Student: What surface does this minibinder cover on the polymerase nucleotidyl transferase domain-containing protein from Bdellovibrio bacteriovorus?

The target is: MVSGKFVLRLEPGLHQALKEEASRNGESLNQLCNRKLKSFKALDLDLPLEEIIKVFSPQGVVLFGSQVRGQATEKSDIDILVVLGPQVKMDREFYRRWDQLGVGEKYSPQFVALPKPGEPVGSLWLENAIEGEILYDLNGNVKKVFRDIRGDIAKGLYIKKMSHGQGYWIRQGENAK

The starting design is: MTAEEFIELLKNSRNPNFREFGKELSKAKTKKEKFKVVGKWMKKAKSVEMAVAAEYRYELLLEEQ

Predicted structure:
Amino acid sequence: MVSGKFVLRLEPGLHQALKEEASRNGESLNQLCNRKLKSFKALDLDLPLEEIIKVFSPQGVVLFGSQVRGQATEKSDIDILVVLGPQVKMDREFYRRWDQLGVGEKYSPQFVALPKPGEPVGSLWLENAIEGEILYDLNGNVKKVFRDIRGDIAKGLYIKKMSHGQGYWIRQGENAK
Amino acid sequence: MTAEEFIELLKNSRNPNFREFGKELSKAKTKKEKFKVVGKWMKKAKSVEMAVAAEYRYELLLEEQ
């Protein structure tokens, strides 16, 4: 059982950059570093991120579901969003390629195309934009999409409702008030 | 988008919770006060409100450069 204390030696330039960011955020250096280090979840889950990147050439890979909400049990699947190019059509072949990785049944992949600008998105994208943990992001495209979706949520274009303890999303029309 | 433009977006939101957030941000006169309002909203139980508050904080932080 570990105390959570250890010595990490950083390159001076990185140390200064992290200190400046923590100051801008109004948080301690420890708080900032804890948030950033949680992005190593792929290593903790033994997720073969390099093989996923090689096989699928994705725009991004995002961890979501119970694992990011802290609600995972030993029986919980590890939900992974594999973001493909915007012109890629969904195909059962992606799931065959996933099975050929030999990573086992505990991983539950979801294959999606990167949304085009202005394209309506469904609940999978909305939930990932709110609480998804980006493990890989080619050229920052997934982060840009998440920020655009958060802006649309802020406008009230997408509203999350609750029914019988289940959340669902409603997209407001252009003339809805 | 500027932080002030984001406040106007929130005040005109179709979502009443975000209209309230925008109104609170408008009442805050200094950046320090605005960061306190953001902190309050980021602590809400619903992750949707937290994500939107974090997006505003991002815009506010950009203005310090």
């Amino acid at each position: 059982m570990v105390s959570g204390k250890f010595v990490l030696r950083l390159e001076p330039g990185l140390h200064q950059a992290l200190k400046e960011e923590a100051s801008r955020n109004g948080e301690s250096l420890n708080q900032l570093c804890n948030r950033k280090l949680k992005s190593f979840k792929a290593l903790d889950l033994d997720l073969p991120l390099e093989e996923i990147i090689k096989v699928f050439s994705p725009q991004g890979v995002v961890l979501f579901g119970s694992q990011v909400r802290g609600q995972a049990t030993e029986k919980s699947d590890i939900d992974i969003l594999v973001v493909l190019g915007p012109q890629v059509k969904m195909d059962r072949e992606f799931y065959r390629r996933w099975d050929q990785l030999g990573v086992g049944e505990k991983y539950s992949p979801q294959f999606v195309a990167l949304p085009k600008p202005g394209e309506p998105v469904g609940s999978l994208w909305l939930e990932n934009a709110i609480e998804g943990e980006i493990l890989y992001d080619l050229n920052g495209n997934v982060k840009k999409v998440f920020r655009d979706i958060r802006g649309d949520i802020a406008k009230g274009l997408y509203i999350k409702k609750m029914s019988h303890g289940q959340g669902y999303w409603i997209r407001q029309g252009e003339n809805a008030k | 988008m500027t932080a002030e433009e984001f406040i106007e977006l929130l005040k005109n939101s179709r979502n009443p919770n975000f209209r309230e957030f925008g109104k609170e941000l408008s009442k805050a006169k200094t950046k320090k006060e605005k960061f306190k309002v953001v902190g309050k909203w980021m602590k809400k139980a619903k992750s949707v409100e937290m994500a939107v508050a974090a997006e505003y904080r991002y815009e506010l932080l950009l203005e310090e450069q």

Tutor: It covers a target helix bearing R147, R150, I153, A154 and K155, the loop just beyond it, and a neighbouring patch of I130, K160 and W169. All structures and outcomes here are computed predictions, not measurements, and real binding may differ. Each design is built on and compared with the best so far, the incumbent.

Student: What verdict would you give the binder swap S13D?

Tutor: Very unfavourable; predicted binding drops sharply. Binder S13, in a loop, hydrogen-bonds to the backbone of target A154, K155 and G156. With aspartate, no reliable complex emerges, perhaps because that snug site needs a small hydrogen-bond donor.

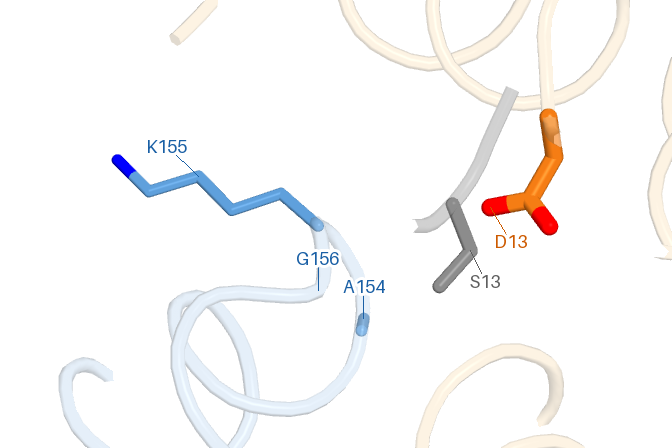
S13D beside target A154, K155 and G156, with the old side chain gray, the new one orange and target residues blue. Throughout, dashed lines are the polar contacts of just the one model drawn; some don't hold up in repeat predictions, and the text doesn't count them.

Student: Is the F18Y design predicted to be the better binder?

Tutor: No, predicted worse. F18, on the binder's second helix, rests against target I153 and A154. Tyrosine only grazes them, the binder shifts, and its loop loses hydrogen bonds to target K155. The added hydroxyl probably suits this nonpolar spot poorly.

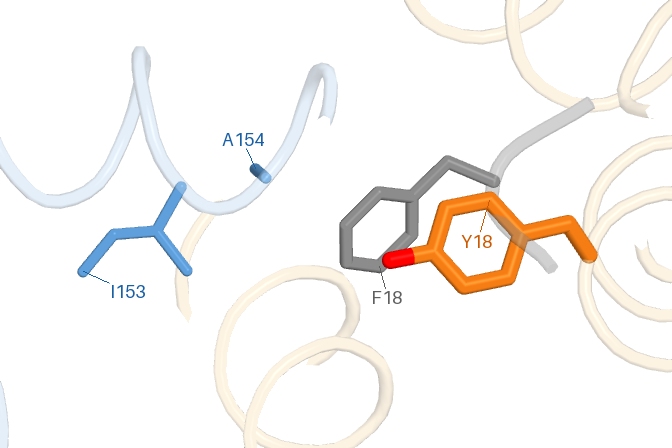
F18Y beside target I153 and A154.

Student: How would you categorise R14E with E55K?

Tutor: Affinity-reducing, by prediction. Binder loop residue R14 hydrogen-bonds to the backbone of target K155 and G173, while E55, on the fourth helix, forms salt bridges with target R147 and R150. Reversing both charges leaves the placement uncertain. Lysine may repel the arginines, but neither swap is isolated.

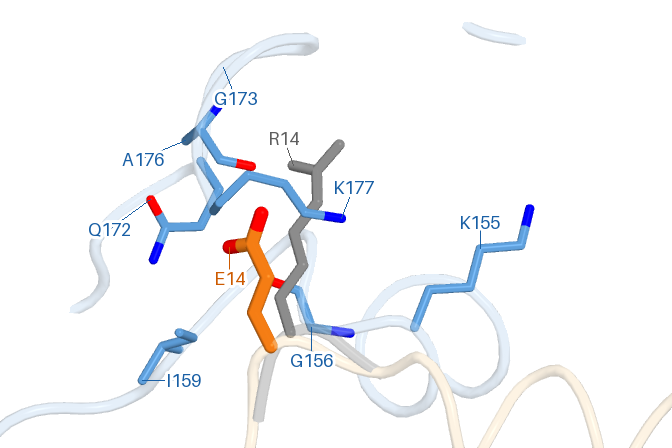
R14E overlaid on the earlier pose, near target K155, G156, Q172 and G173.

Student: Quick question: does E55L with L61Y make it bind better?

Tutor: No, it is expected to bind far worse, with no dependable pose. Leucine cannot keep E55's salt bridges, while binder L61, further along that helix, has no steady contact to lose. That points tentatively to position 55.

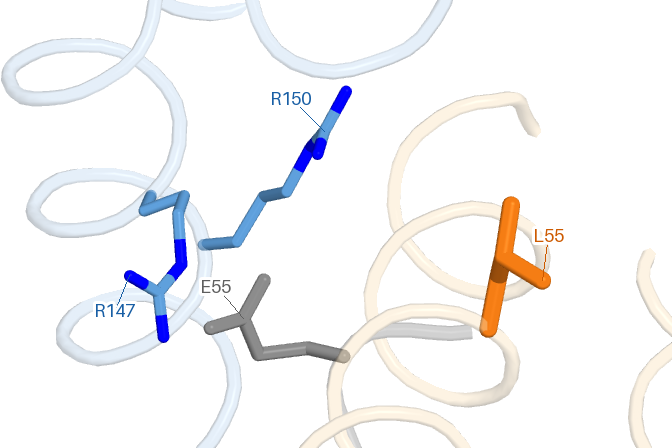
E55L from the paired swap, overlaid on the earlier pose beside target R147 and R150.

Student: Any binding penalty from E55L alone?

Tutor: Yes, a large predicted penalty, so this swap does the damage without L61Y. Again the binder has no clear placement, probably because leucine offers target R147 and R150 no polar partner.

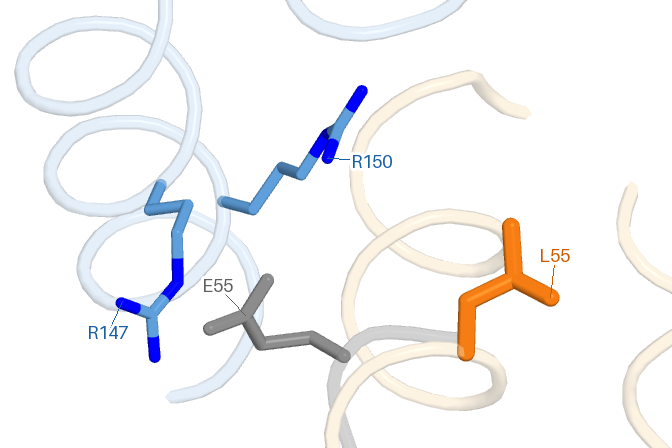
E55L overlaid on the earlier pose beside target R147 and R150.

Student: Does binding survive S13Y with E55D intact?

Tutor: No, it is predicted to weaken, and the pose becomes uncertain. Tyrosine may crowd the target backbone that serine bonds to, and aspartate may be too short for the target arginines. Either could be responsible.

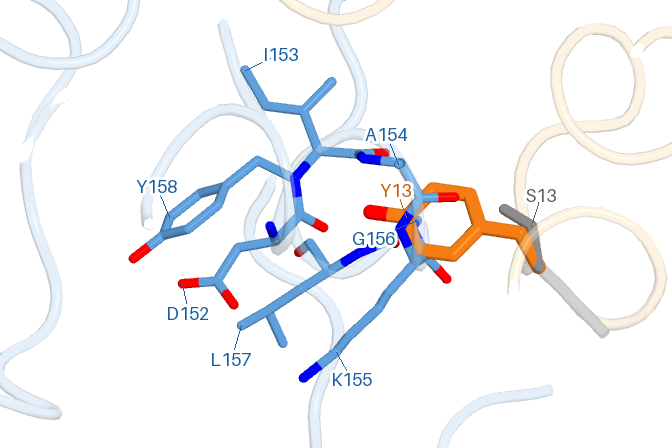
S13Y overlaid on the earlier pose, near target A154, K155 and G156.

Student: What is your verdict on R14Y?

Tutor: Strongly unfavourable; modelled binding falls a long way. Binder R14 lies against target G156 and Q172 and reaches the backbone of G173. Tyrosine yields no trustworthy arrangement, which suggests that a rigid ring cannot replace that long, flexible donor.

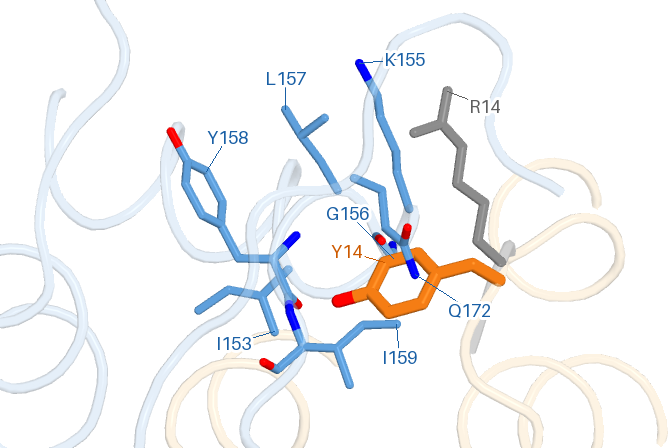
R14Y overlaid on the earlier pose, near target K155, G156 and Q172.

Student: Is S47P predicted to be the better binder?

Tutor: Yes, predicted better, and it becomes the incumbent. Serine, at the start of the binder's fourth helix, brushes target I130 and E131; proline brushes only I130. The contacts don't explain the gain, though proline may steady the helix's first turn.

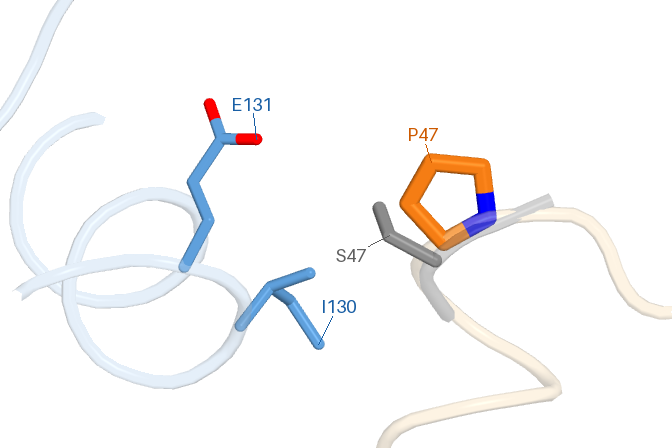
S47P beside target I130 and E131.

Student: Is S13V affinity-enhancing, affinity-reducing or neutral?

Tutor: Strongly affinity-reducing, in the prediction. Valine has no hydroxyl for serine's bonds to the target backbone, and no convincing complex forms. Like aspartate, it suggests that modest size alone is not enough here.

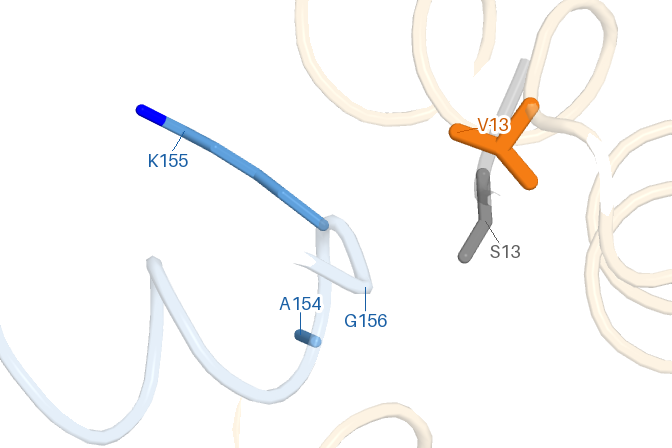
S13V beside target A154, K155 and G156.

Student: Does N15E with E55Q make it bind better?

Tutor: Yes, predicted binding goes up, and both swaps join the incumbent. In the binder's loop, N15 skims target K155 and G156, whereas E15 lies against I159. Q55 gives up the salt bridges but rests on both target arginines and hydrogen-bonds to R150, while binder Y58 loses its contact with R147. A charge at 55 therefore seems dispensable, though neither swap can take sole credit.

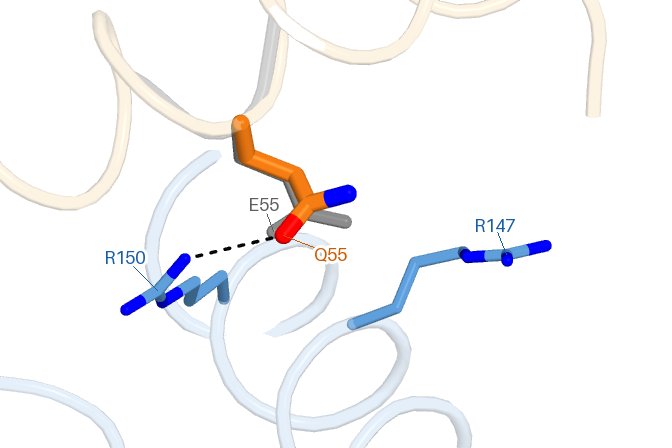
E55Q beside target R147 and R150, with the old binder overlaid on the new pose.

Student: Any binding penalty from A51S?

Tutor: Yes, a predicted penalty. On the binder's fourth helix, alanine and serine both sit against target I130, so the contacts show no cause. A hydroxyl may be costly beside that hydrophobic side chain.

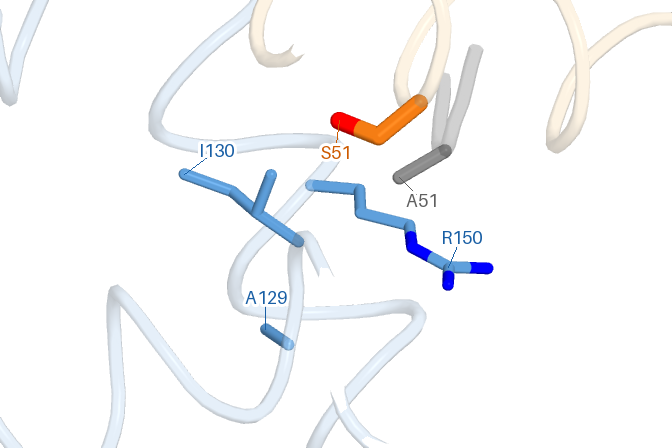
A51S beside target A129, I130 and R150.

Student: Does binding survive L9M with S13R?

Tutor: No, it is expected to weaken greatly. L9, on the binder's first helix, covers target G151, A154 and K155, next to S13's hydrogen bonds. The new design has no reliable pose. Losing serine again is a plausible cause, but methionine may contribute.

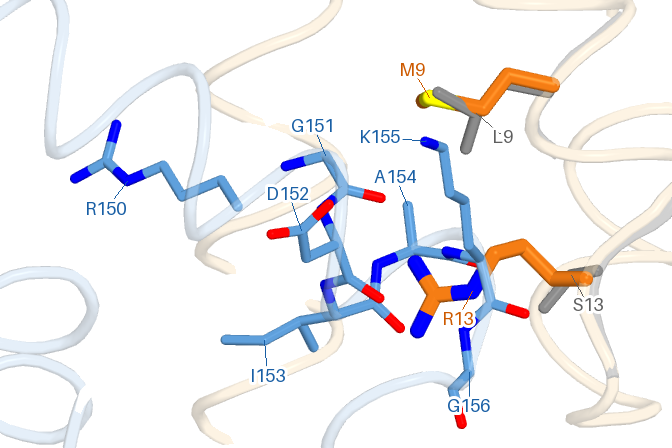
S13R and L9M overlaid on the earlier pose, near target G151, A154 and K155.

Student: What verdict would you give F6W with L9W?

Tutor: Very unfavourable; computed binding drops steeply. Binder F6, also on the first helix, grazes target G151 and A154, where L9 already fits closely. With two tryptophans the placement is unresolved, possibly because their combined bulk holds the helices apart.

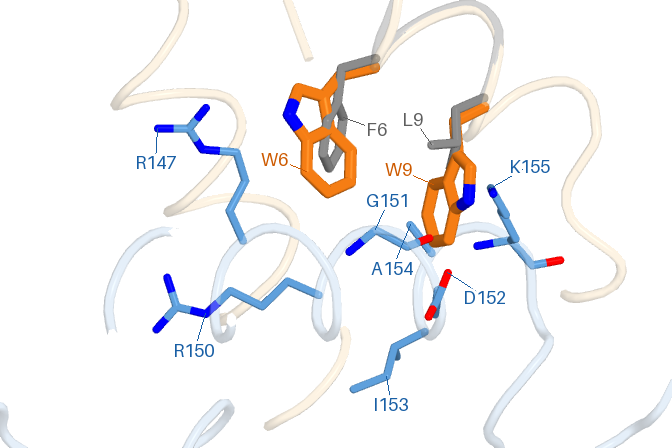
L9W and F6W overlaid on the earlier pose, near target G151, A154 and K155.

Student: Is the design with F6Y and L10I predicted to be better?

Tutor: No, predicted worse. Y6 settles against target G151, and binder position 10, on the same helix, still only brushes A154. Binder P47 gains contact with target E131, but binder E59 loses its salt bridge to R147. That loss may matter, though it can't be assigned to either swap.

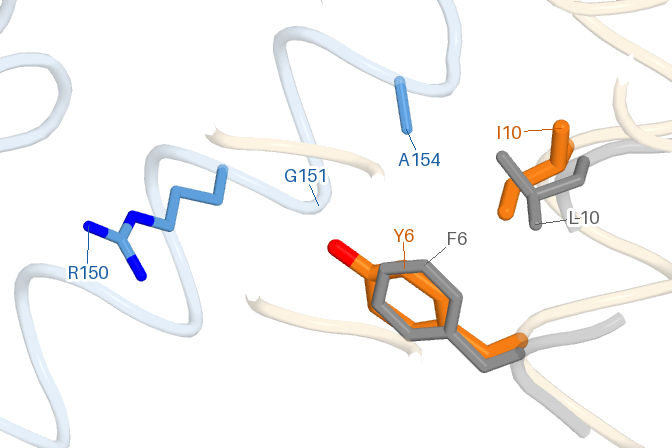
F6Y and L10I beside target R150, G151 and A154.

Student: How would you categorise L61I?

Tutor: Affinity-neutral, as predicted, so the incumbent keeps leucine. A glancing contact with target N25 gives way to contact with target M1, apparently too peripheral to matter much.

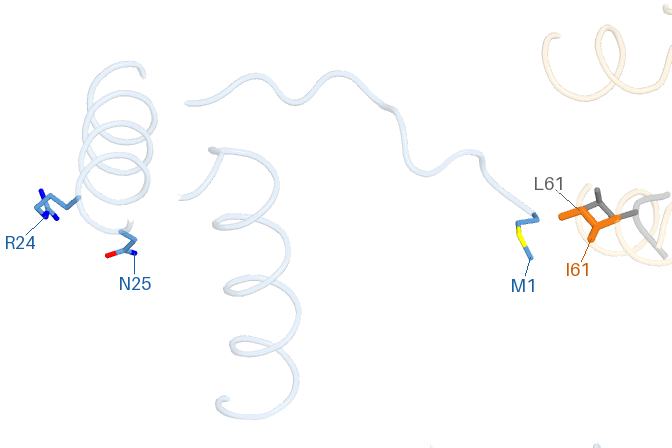
L61I beside target M1, R24 and N25.

Student: Quick question: does Q55Y improve binding?

Tutor: No, it is predicted to bind far worse. Glutamine fits against target R147 and R150 and hydrogen-bonds to the latter; tyrosine leaves no credible pose. The site seems to prefer a slender, flexible side chain with a hydrogen-bond acceptor at its tip.

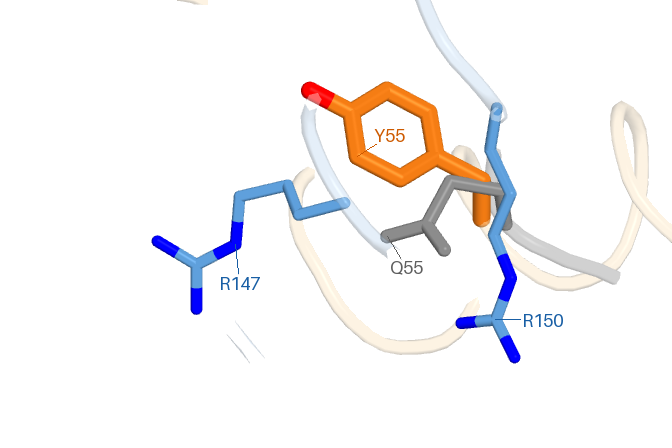
Q55Y overlaid on the earlier pose beside target R147 and R150.

Student: Any binding penalty from W41Y with V48P?

Tutor: None; it's a predicted bonus, and both swaps are kept. Position 41, on the binder's third helix, makes no steady target contact either way. P48 keeps valine's contacts with target I130, K160 and W169, and binder A51 now also meets R150. Proline may help shape the start of the fourth helix, but the two swaps' effects can't be separated.

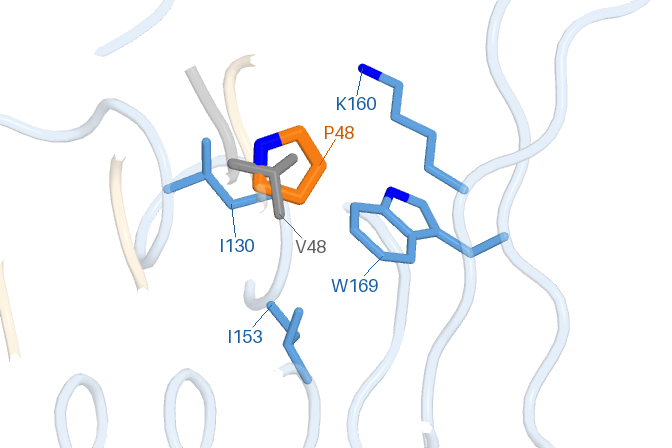
V48P beside target I130, I153, K160 and W169.

Student: Which design is best overall?

Tutor: The one carrying N15E, W41Y, S47P, V48P and E55Q. It is predicted to bind far better than the start, with a confidently modelled interface.

Its sequence is: MTAEEFIELLKNSREPNFREFGKELSKAKTKKEKFKVVGKYMKKAKPPEMAVAAQYRYELLLEEQ

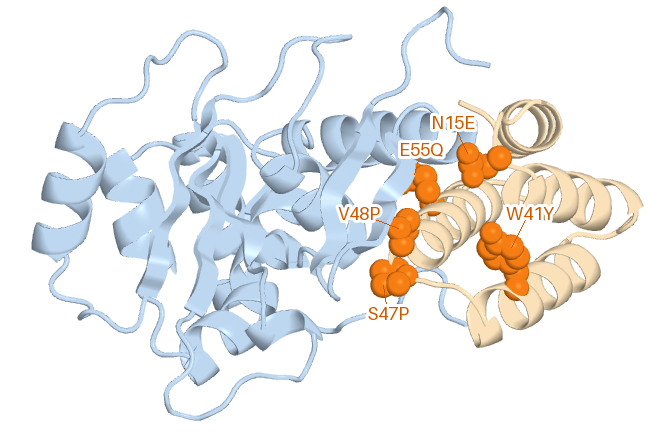
The whole final complex, with the target pale blue, the binder pale orange and side chains that differ from the start as orange spheres.

Student: So what does this target want from a binder?

Tutor: The predictions favour a binder loop that hydrogen-bonds to the target backbone around A154 and K155, with serine at 13 and arginine at 14. Around it they favour nonpolar binder side chains: L9, F18 and V52 over target A154 and its neighbours, and A51 against I130. Facing target R147 and R150, position 55 does best with glutamine or glutamate, the former favoured together with E15. Proline suits 47 and, alongside Y41, also 48, where it covers target I130, K160 and W169.

They disfavour replacing S13, tyrosine at 14, added hydroxyls at 18 or 51, paired tryptophans at 6 and 9, and leucine or tyrosine at 55.